Redesigning an antibody Fv against a bacterial DUF6566 domain-containing protein

Target sequence: MQYFKGRSHAMNGIPYKGYEIRPTPMQLADTGEWNMELYISKDSGNEITERKFSAGNTFTTKEEAIQHCINFGKQIIDGKSENCTVADL

Starting Fv, with each chain numbered sequentially: VH: QVQLQQSGPEDVKPGASVKISCKASGYSISSSSGRWNWVKQSPGKGLEWLAHIFSNGYAYYNPSLKSRATLTVDKSSSTVYLELRSLTSEDSSVYYCARDEREDRSYNMDYWGQGTTVTVSS VL: DIVMTQTPSSLPVSLGDQASISCRSSQSLLTDSGINSLEWYLQKPGQSPKLLIYKASTLHSGVPDRFSGSGSGTDFTLKISRVEAEDLGIYYCFQRNYPTYTFGAGTKLELK

All structures and binding effects described here were computed, and none was measured.

The first mutant combined heavy-chain Y58F with light-chain Y101R, and its predicted affinity turned out far lower than that of the starting design. Heavy-chain Y58, in CDR-H2, had packed against target M36, N57, H68 and F72 and hydrogen-bonded to H68 and N71. Light-chain Y101, in CDR-L3, had hydrogen-bonded to target E64 and H68. Both hydroxyls were now gone, but with no reliable pose I could not apportion the damage.

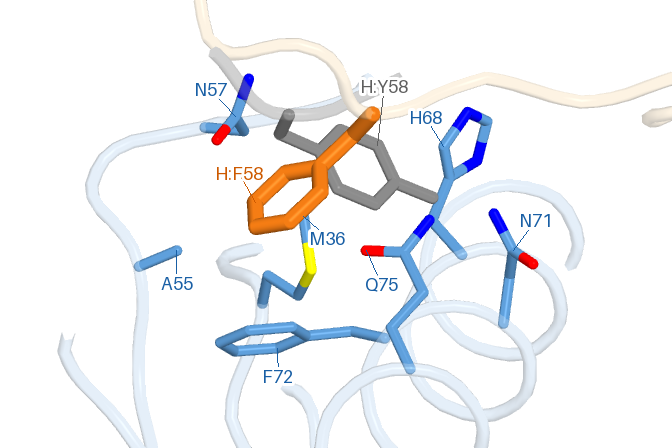
Heavy-chain Y58F near target M36, N57, H68, N71 and F72, with the old side chain gray, the new one orange and target residues blue. The close-ups each come from a single predicted structure, whose polar contacts are dashed; only those that persist from model to model count as bonds in the text.

When heavy-chain A59P and R105L were modeled with light-chain N97Y, the complex was stabilized, and this became the current lead. Heavy-chain P59 kept the backbone hydrogen bonds to target N71 and Q75, and L105, like the arginine, only grazed target T31 and T60. Light-chain Y97 traded the asparagine's contacts with target T61 for packing against E63. That ring may have helped, though no replacement was tested alone. Meanwhile, light-chain D32 lost its hydrogen bond to target W34 and sat near the similarly charged E63.

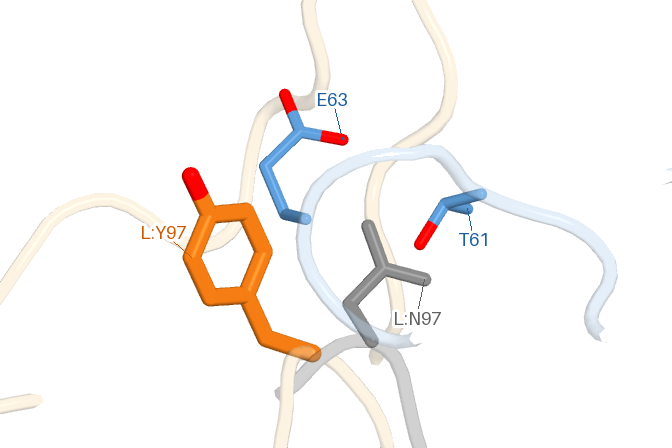
Light-chain N97Y with target T61 and E63.

The mutant with heavy-chain Y107K and light-chain P99A was one to drop, predicted to bind far worse than the current lead. Heavy-chain Y107, in CDR-H3, had hydrogen-bonded to target E33 and rested on E33 and T60, while light-chain P99 had lain against the helical target residues Q67 and H68. Alanine offers less surface than proline and may have loosened CDR-L3, but no dependable pose emerged to check this.

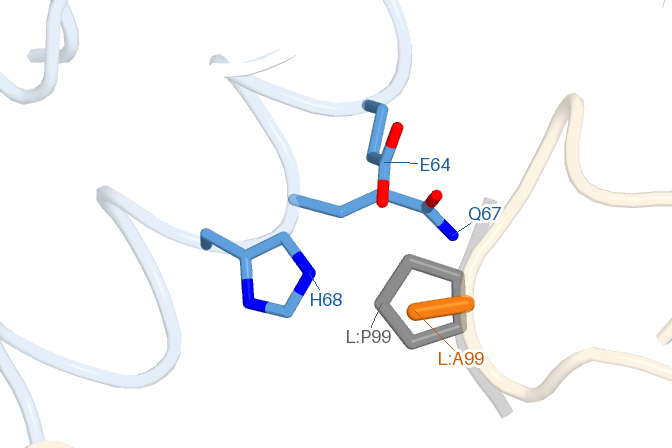
Light-chain P99A with target E64, Q67 and H68.

Once light-chain S37L and Y98V were introduced, the predicted interaction strengthened, and both were carried forward. L37, in CDR-L1, only brushed target T60 and T61. V98 packed against target E63 as well as Q67, which the tyrosine had already reached. New packing also appeared between heavy-chain H52 and target H68, heavy-chain R102 and target E33, and light-chain Y97 and target T61, while light-chain D32 no longer crowded E63. Perhaps the compact valine let the surfaces settle together.

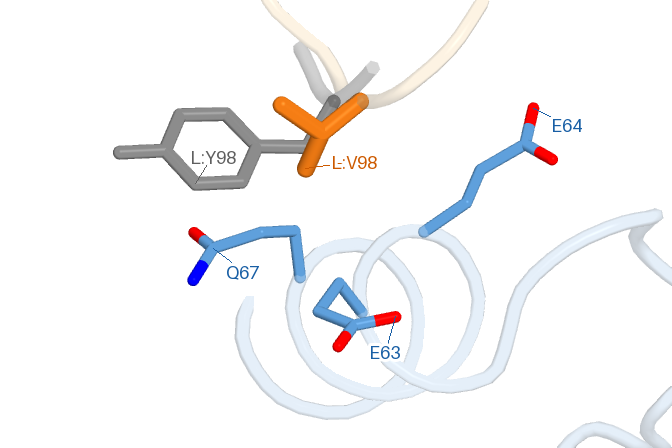
Light-chain Y98V with target E63, E64 and Q67.

Given heavy-chain R102Q and light-chain Y101P, predicted binding dropped steeply. R102, in CDR-H3, had formed a salt bridge with target E33, which neutral glutamine cannot do. Proline could supply neither the reach nor the hydroxyl that Y101 had offered target E64 and H68. The mutant could not be placed convincingly, and either loss might have been responsible.

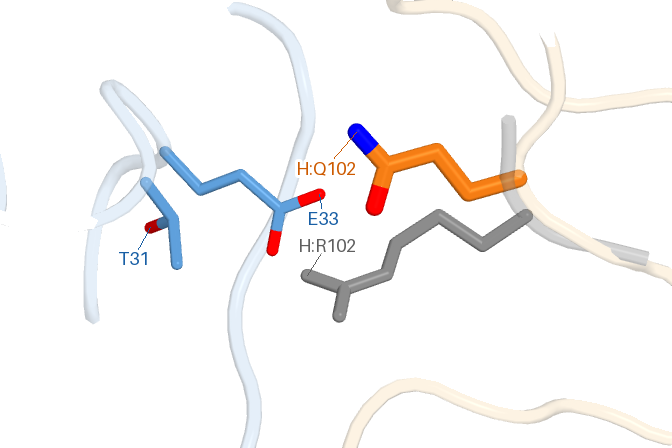
Heavy-chain R102Q with target T31 and E33.

With heavy-chain L105Y and Y107Q engineered in, the target found the Fv a tighter partner in the model, and this became the current lead. The replaced side chains did not explain it: L105 had packed on target G32 and E33, and Y107 on T60, whereas their successors hardly met the target. The gain may have been indirect, since heavy-chain S32 acquired a hydrogen bond to target T58 and heavy-chain Y58 now packed against target Q75.

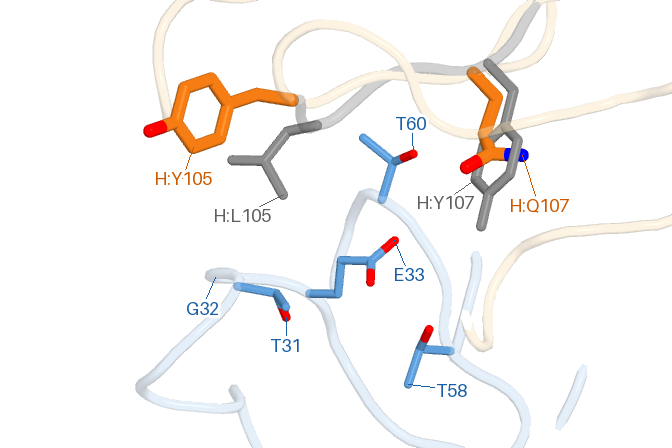
Heavy-chain L105Y and Y107Q with target T31, G32, E33, T58 and T60.

Predicted affinity following heavy-chain P59N and Q107N turned out higher, and both joined the current lead. N59 retained the backbone hydrogen bonds to target N71 and Q75 and added a side-chain bond to Q75, where amide could pair with amide. N107 stayed at the fringe, just reaching target T60. The new bond seemed the likelier source of the gain, although heavy-chain Y58 gave up its packing on Q75.

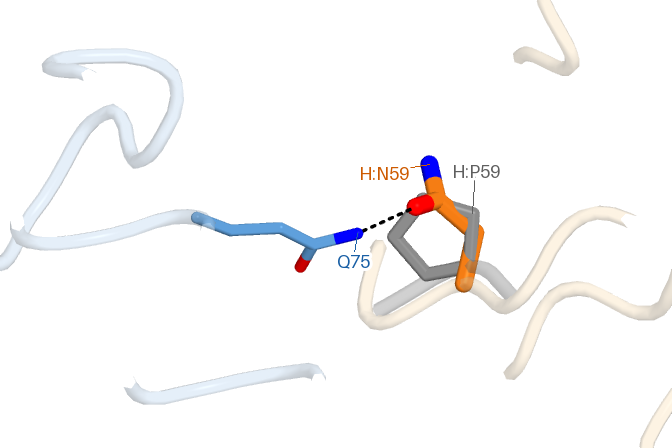
Heavy-chain P59N with target Q75.

When heavy-chain S32Y and R102L were modeled with light-chain R96K, the complex was severely destabilized. S32, in CDR-H1, had hydrogen-bonded to target T58 through both backbone and side chain; the bulky tyrosine lay against G56 instead. L102 made no lasting contact, forfeiting the arginine's salt bridge to target E33 and hydrogen bond to T60. Light-chain position 96 barely reached target E64 in either form, so I suspected the heavy-chain replacements.

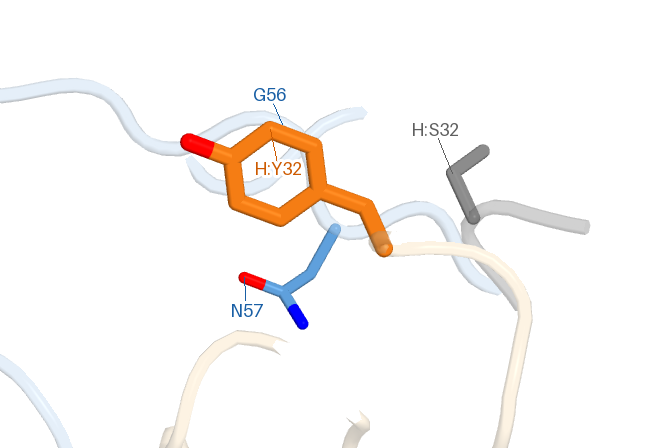
Heavy-chain S32Y with target G56 and N57, the old binder superposed on the new pose.

The mutant carrying heavy-chain N107D and light-chain P99R was a discard, with much weaker predicted binding. D107 put a negative charge near target E64. R99 packed on and hydrogen-bonded to target Q67, but abandoned the proline's packing on E64 and H68. The pose shifted, and heavy-chain S32 and R102 lost hydrogen bonds to target T58 and T60, while light-chain L37 came off T60. Repulsion and added bulk were both plausible causes.

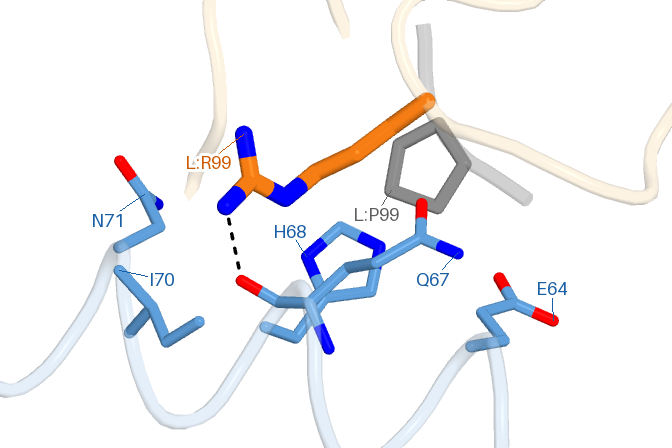
Light-chain P99R with target E64, Q67, H68, I70 and N71.

Once heavy-chain Y58N and light-chain V98T were introduced, the modeled interaction weakened. N58 engaged only target N57, leaving the tyrosine's contacts with M36, H68, N71 and F72 unfilled. T98 kept its packing on target E63 and added a bond to that residue's backbone. Heavy-chain H52 gained a hydrogen bond to target H68, but light-chain Y101 lost its own, and heavy-chain N59 lost its backbone bond to target Q75. The new polar contacts apparently could not make up for the ring.

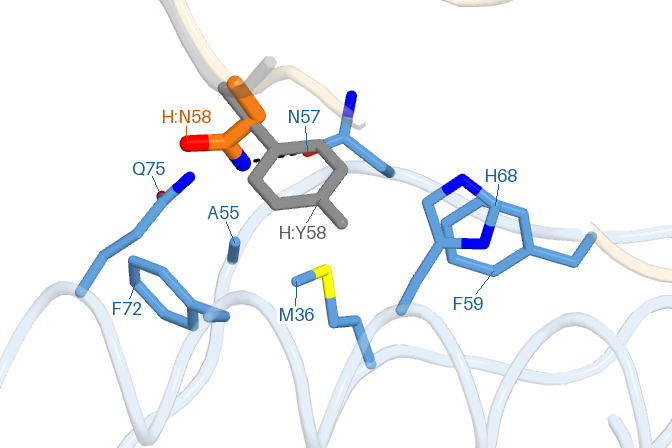
Heavy-chain Y58N with target M36, N57, H68, F72 and Q75.

Given heavy-chain Y58D and light-chain Y101F, computed binding fell sharply, and no credible pose was found. Aspartate would put a short, charged group where the tyrosine had covered the hydrophobic target residues M36 and F72. Phenylalanine kept the ring at light-chain 101 but could not hydrogen-bond to target E64 or H68. As in the first mutant, the effects of losing these tyrosines could not be separated.

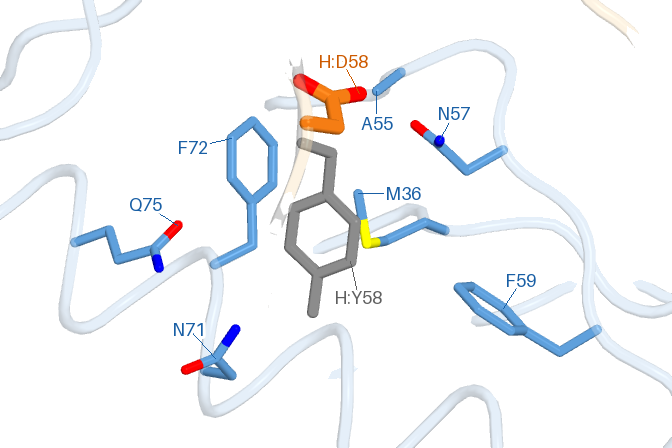
Heavy-chain Y58D with target M36, N57, N71 and F72, the mutant superposed on the earlier design's pose.

With heavy-chain F54I and Y105Q built in, the Fv was predicted to be a far looser partner. F54, in CDR-H2, had packed against target N57 and F59; isoleucine reached only N57. Position 105 skimmed target T60 before and after. Heavy-chain S32 also lost its hydrogen bonds to target T58, and R102 its bond to T60, suggesting that the aromatic contact with F59 had helped hold this whole target loop against the antibody.

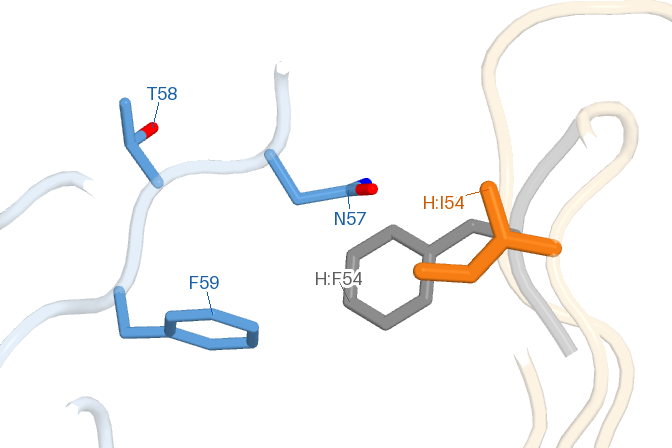
Heavy-chain F54I with target N57, T58 and F59.

Affinity following heavy-chain N59P and N107K was computed to be lower. Proline kept the backbone bonds to target N71 and Q75 but exchanged the side-chain bond to Q75 for packing. K107 looked attractive, forming a salt bridge with target E33 and a hydrogen bond to the T58 backbone. However, heavy-chain S32 lost its bonds to T58 and R102 its packing on E33, so the lysine may simply have competed for partners already in use.

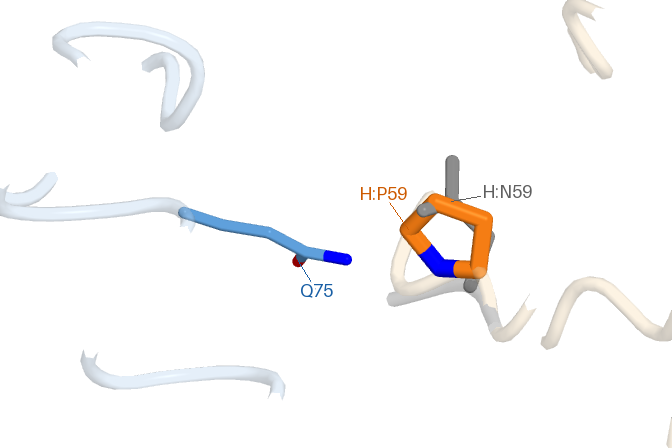
Heavy-chain N59P with target Q75.

When heavy-chain Y58T and Y60N were modeled, the complex was greatly destabilized. T58 still touched target M36 and N57 and hydrogen-bonded to N57, but fell short of H68, N71 and F72. N60 kept the tyrosine's packing on target H68 but not on N71. Heavy-chain N59 lost its backbone bond to target Q75, and light-chain P99 came off H68. Despite new hydrogen bonds elsewhere to target H68 and Q67, the smaller side chains evidently left this helix poorly covered.

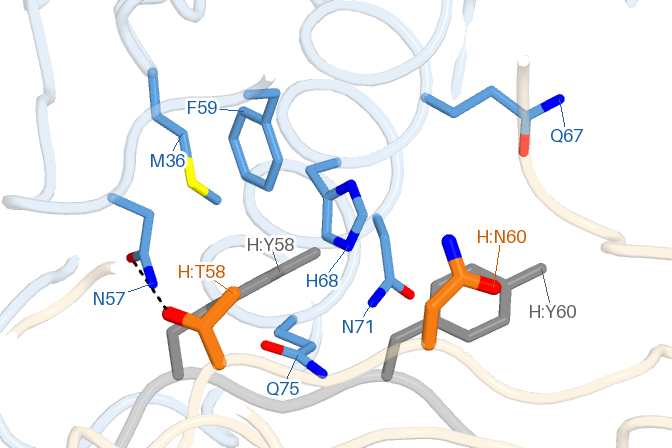
Heavy-chain Y58T and Y60N with target M36, N57, Q67, H68 and N71.

The mutant with heavy-chain S32A and Y105Q showed no real predicted gain or loss, and the current lead stayed. Alanine preserved the backbone hydrogen bond and packing with target T58, so the serine hydroxyl seemed dispensable. Q105 again just grazed target T60. Because Y105Q was tolerated here, F54I became the likely culprit in their earlier pairing.

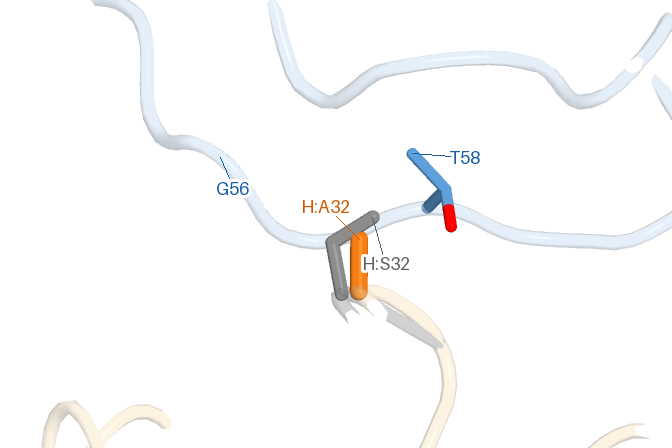
Heavy-chain S32A with target G56 and T58.

Once light-chain L37M and Y97W were introduced, the predicted interaction persisted essentially unaltered, and neither was kept. M37 packed on target T60, as leucine had, and also on T61. W97 lay against target E63 just as the tyrosine had. Heavy-chain R102 swapped its hydrogen bond to target T60 for one to the T31 backbone. These sites appeared to accept similar side chains without rewarding the extra reach.

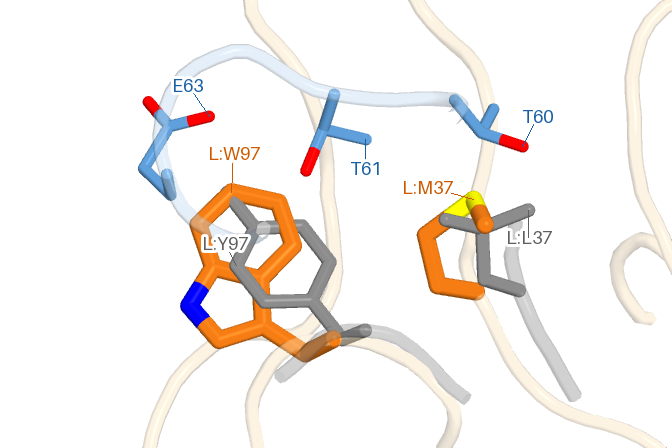
Light-chain Y97W and L37M with target T60, T61 and E63.

Given light-chain P99R and Y101F, predicted binding dropped a long way, and no trustworthy pose remained. Together these CDR-L3 residues had covered target E64, Q67 and H68, the proline by close packing and the tyrosine by packing and hydrogen bonds. Each replacement had appeared in an earlier mutant that fared badly, which strengthened my suspicion of both without isolating either.

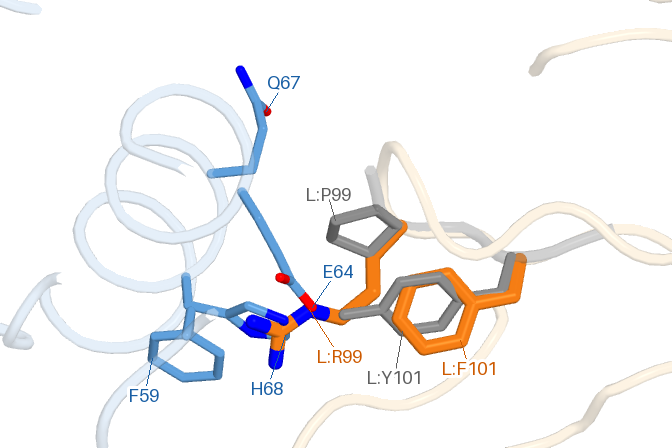
Light-chain P99R and Y101F with target F59, E64, Q67 and H68, the mutant superposed on the earlier design's pose.

The best design overall was the seventh mutant, carrying heavy-chain A59N, R105Y and Y107N and light-chain S37L, N97Y and Y98V relative to the start. It was predicted to bind far better than the starting Fv, with a confidently modeled interface.

Final sequence: VH: QVQLQQSGPEDVKPGASVKISCKASGYSISSSSGRWNWVKQSPGKGLEWLAHIFSNGYNYYNPSLKSRATLTVDKSSSTVYLELRSLTSEDSSVYYCARDEREDYSNNMDYWGQGTTVTVSS VL: DIVMTQTPSSLPVSLGDQASISCRSSQSLLTDSGINLLEWYLQKPGQSPKLLIYKASTLHSGVPDRFSGSGSGTDFTLKISRVEAEDLGIYYCFQRYVPTYTFGAGTKLELK

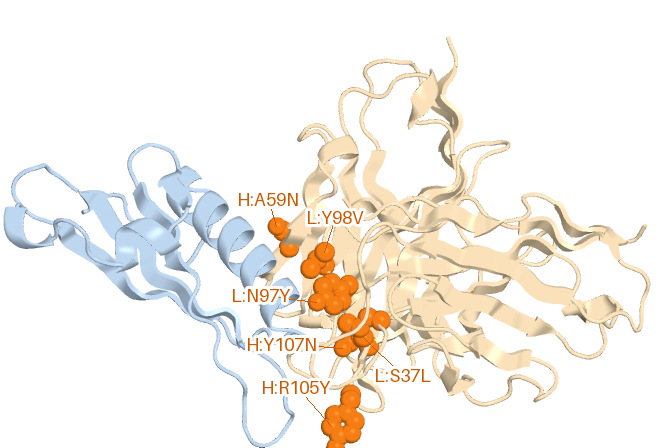
The whole final complex, with the target pale blue, the binder pale orange and side chains that differ from the start as orange spheres.

Taken together, the predictions favored a binder that covered the target's helical face from E63 to Q75 with rings and well-placed polar groups. They favored tyrosine at heavy-chain 58, spanning target M36, N57, H68 and F72, with heavy-chain Y60 alongside and asparagine at 59 bonding to target Q75. On the light chain, they favored proline at 99 against target E64, Q67 and H68, and tyrosine at 101 donating or accepting hydrogen bonds at E64 and H68. Compact valine at light-chain 98 and an aromatic residue at 97 suited target E63.

Along the target's loops, the preference was for phenylalanine at heavy-chain 54 against target F59, a small residue at heavy-chain 32 against target T58, and leucine or methionine at light-chain 37 against target T60. Arginine at heavy-chain 102 paired with target E33, and the untested heavy-chain R35 with target E64. Heavy-chain 105 was permissive, while 107 did best with a neutral amide.

The predictions argued against shrinking the CDR-H2 aromatics, removing the hydroxyl from heavy-chain Y58 or light-chain Y101, replacing light-chain P99 or heavy-chain R102, and putting bulk at heavy-chain 32 or either charge at heavy-chain 107. Since replacements always came in combination, these preferences remained inferences from recurring patterns.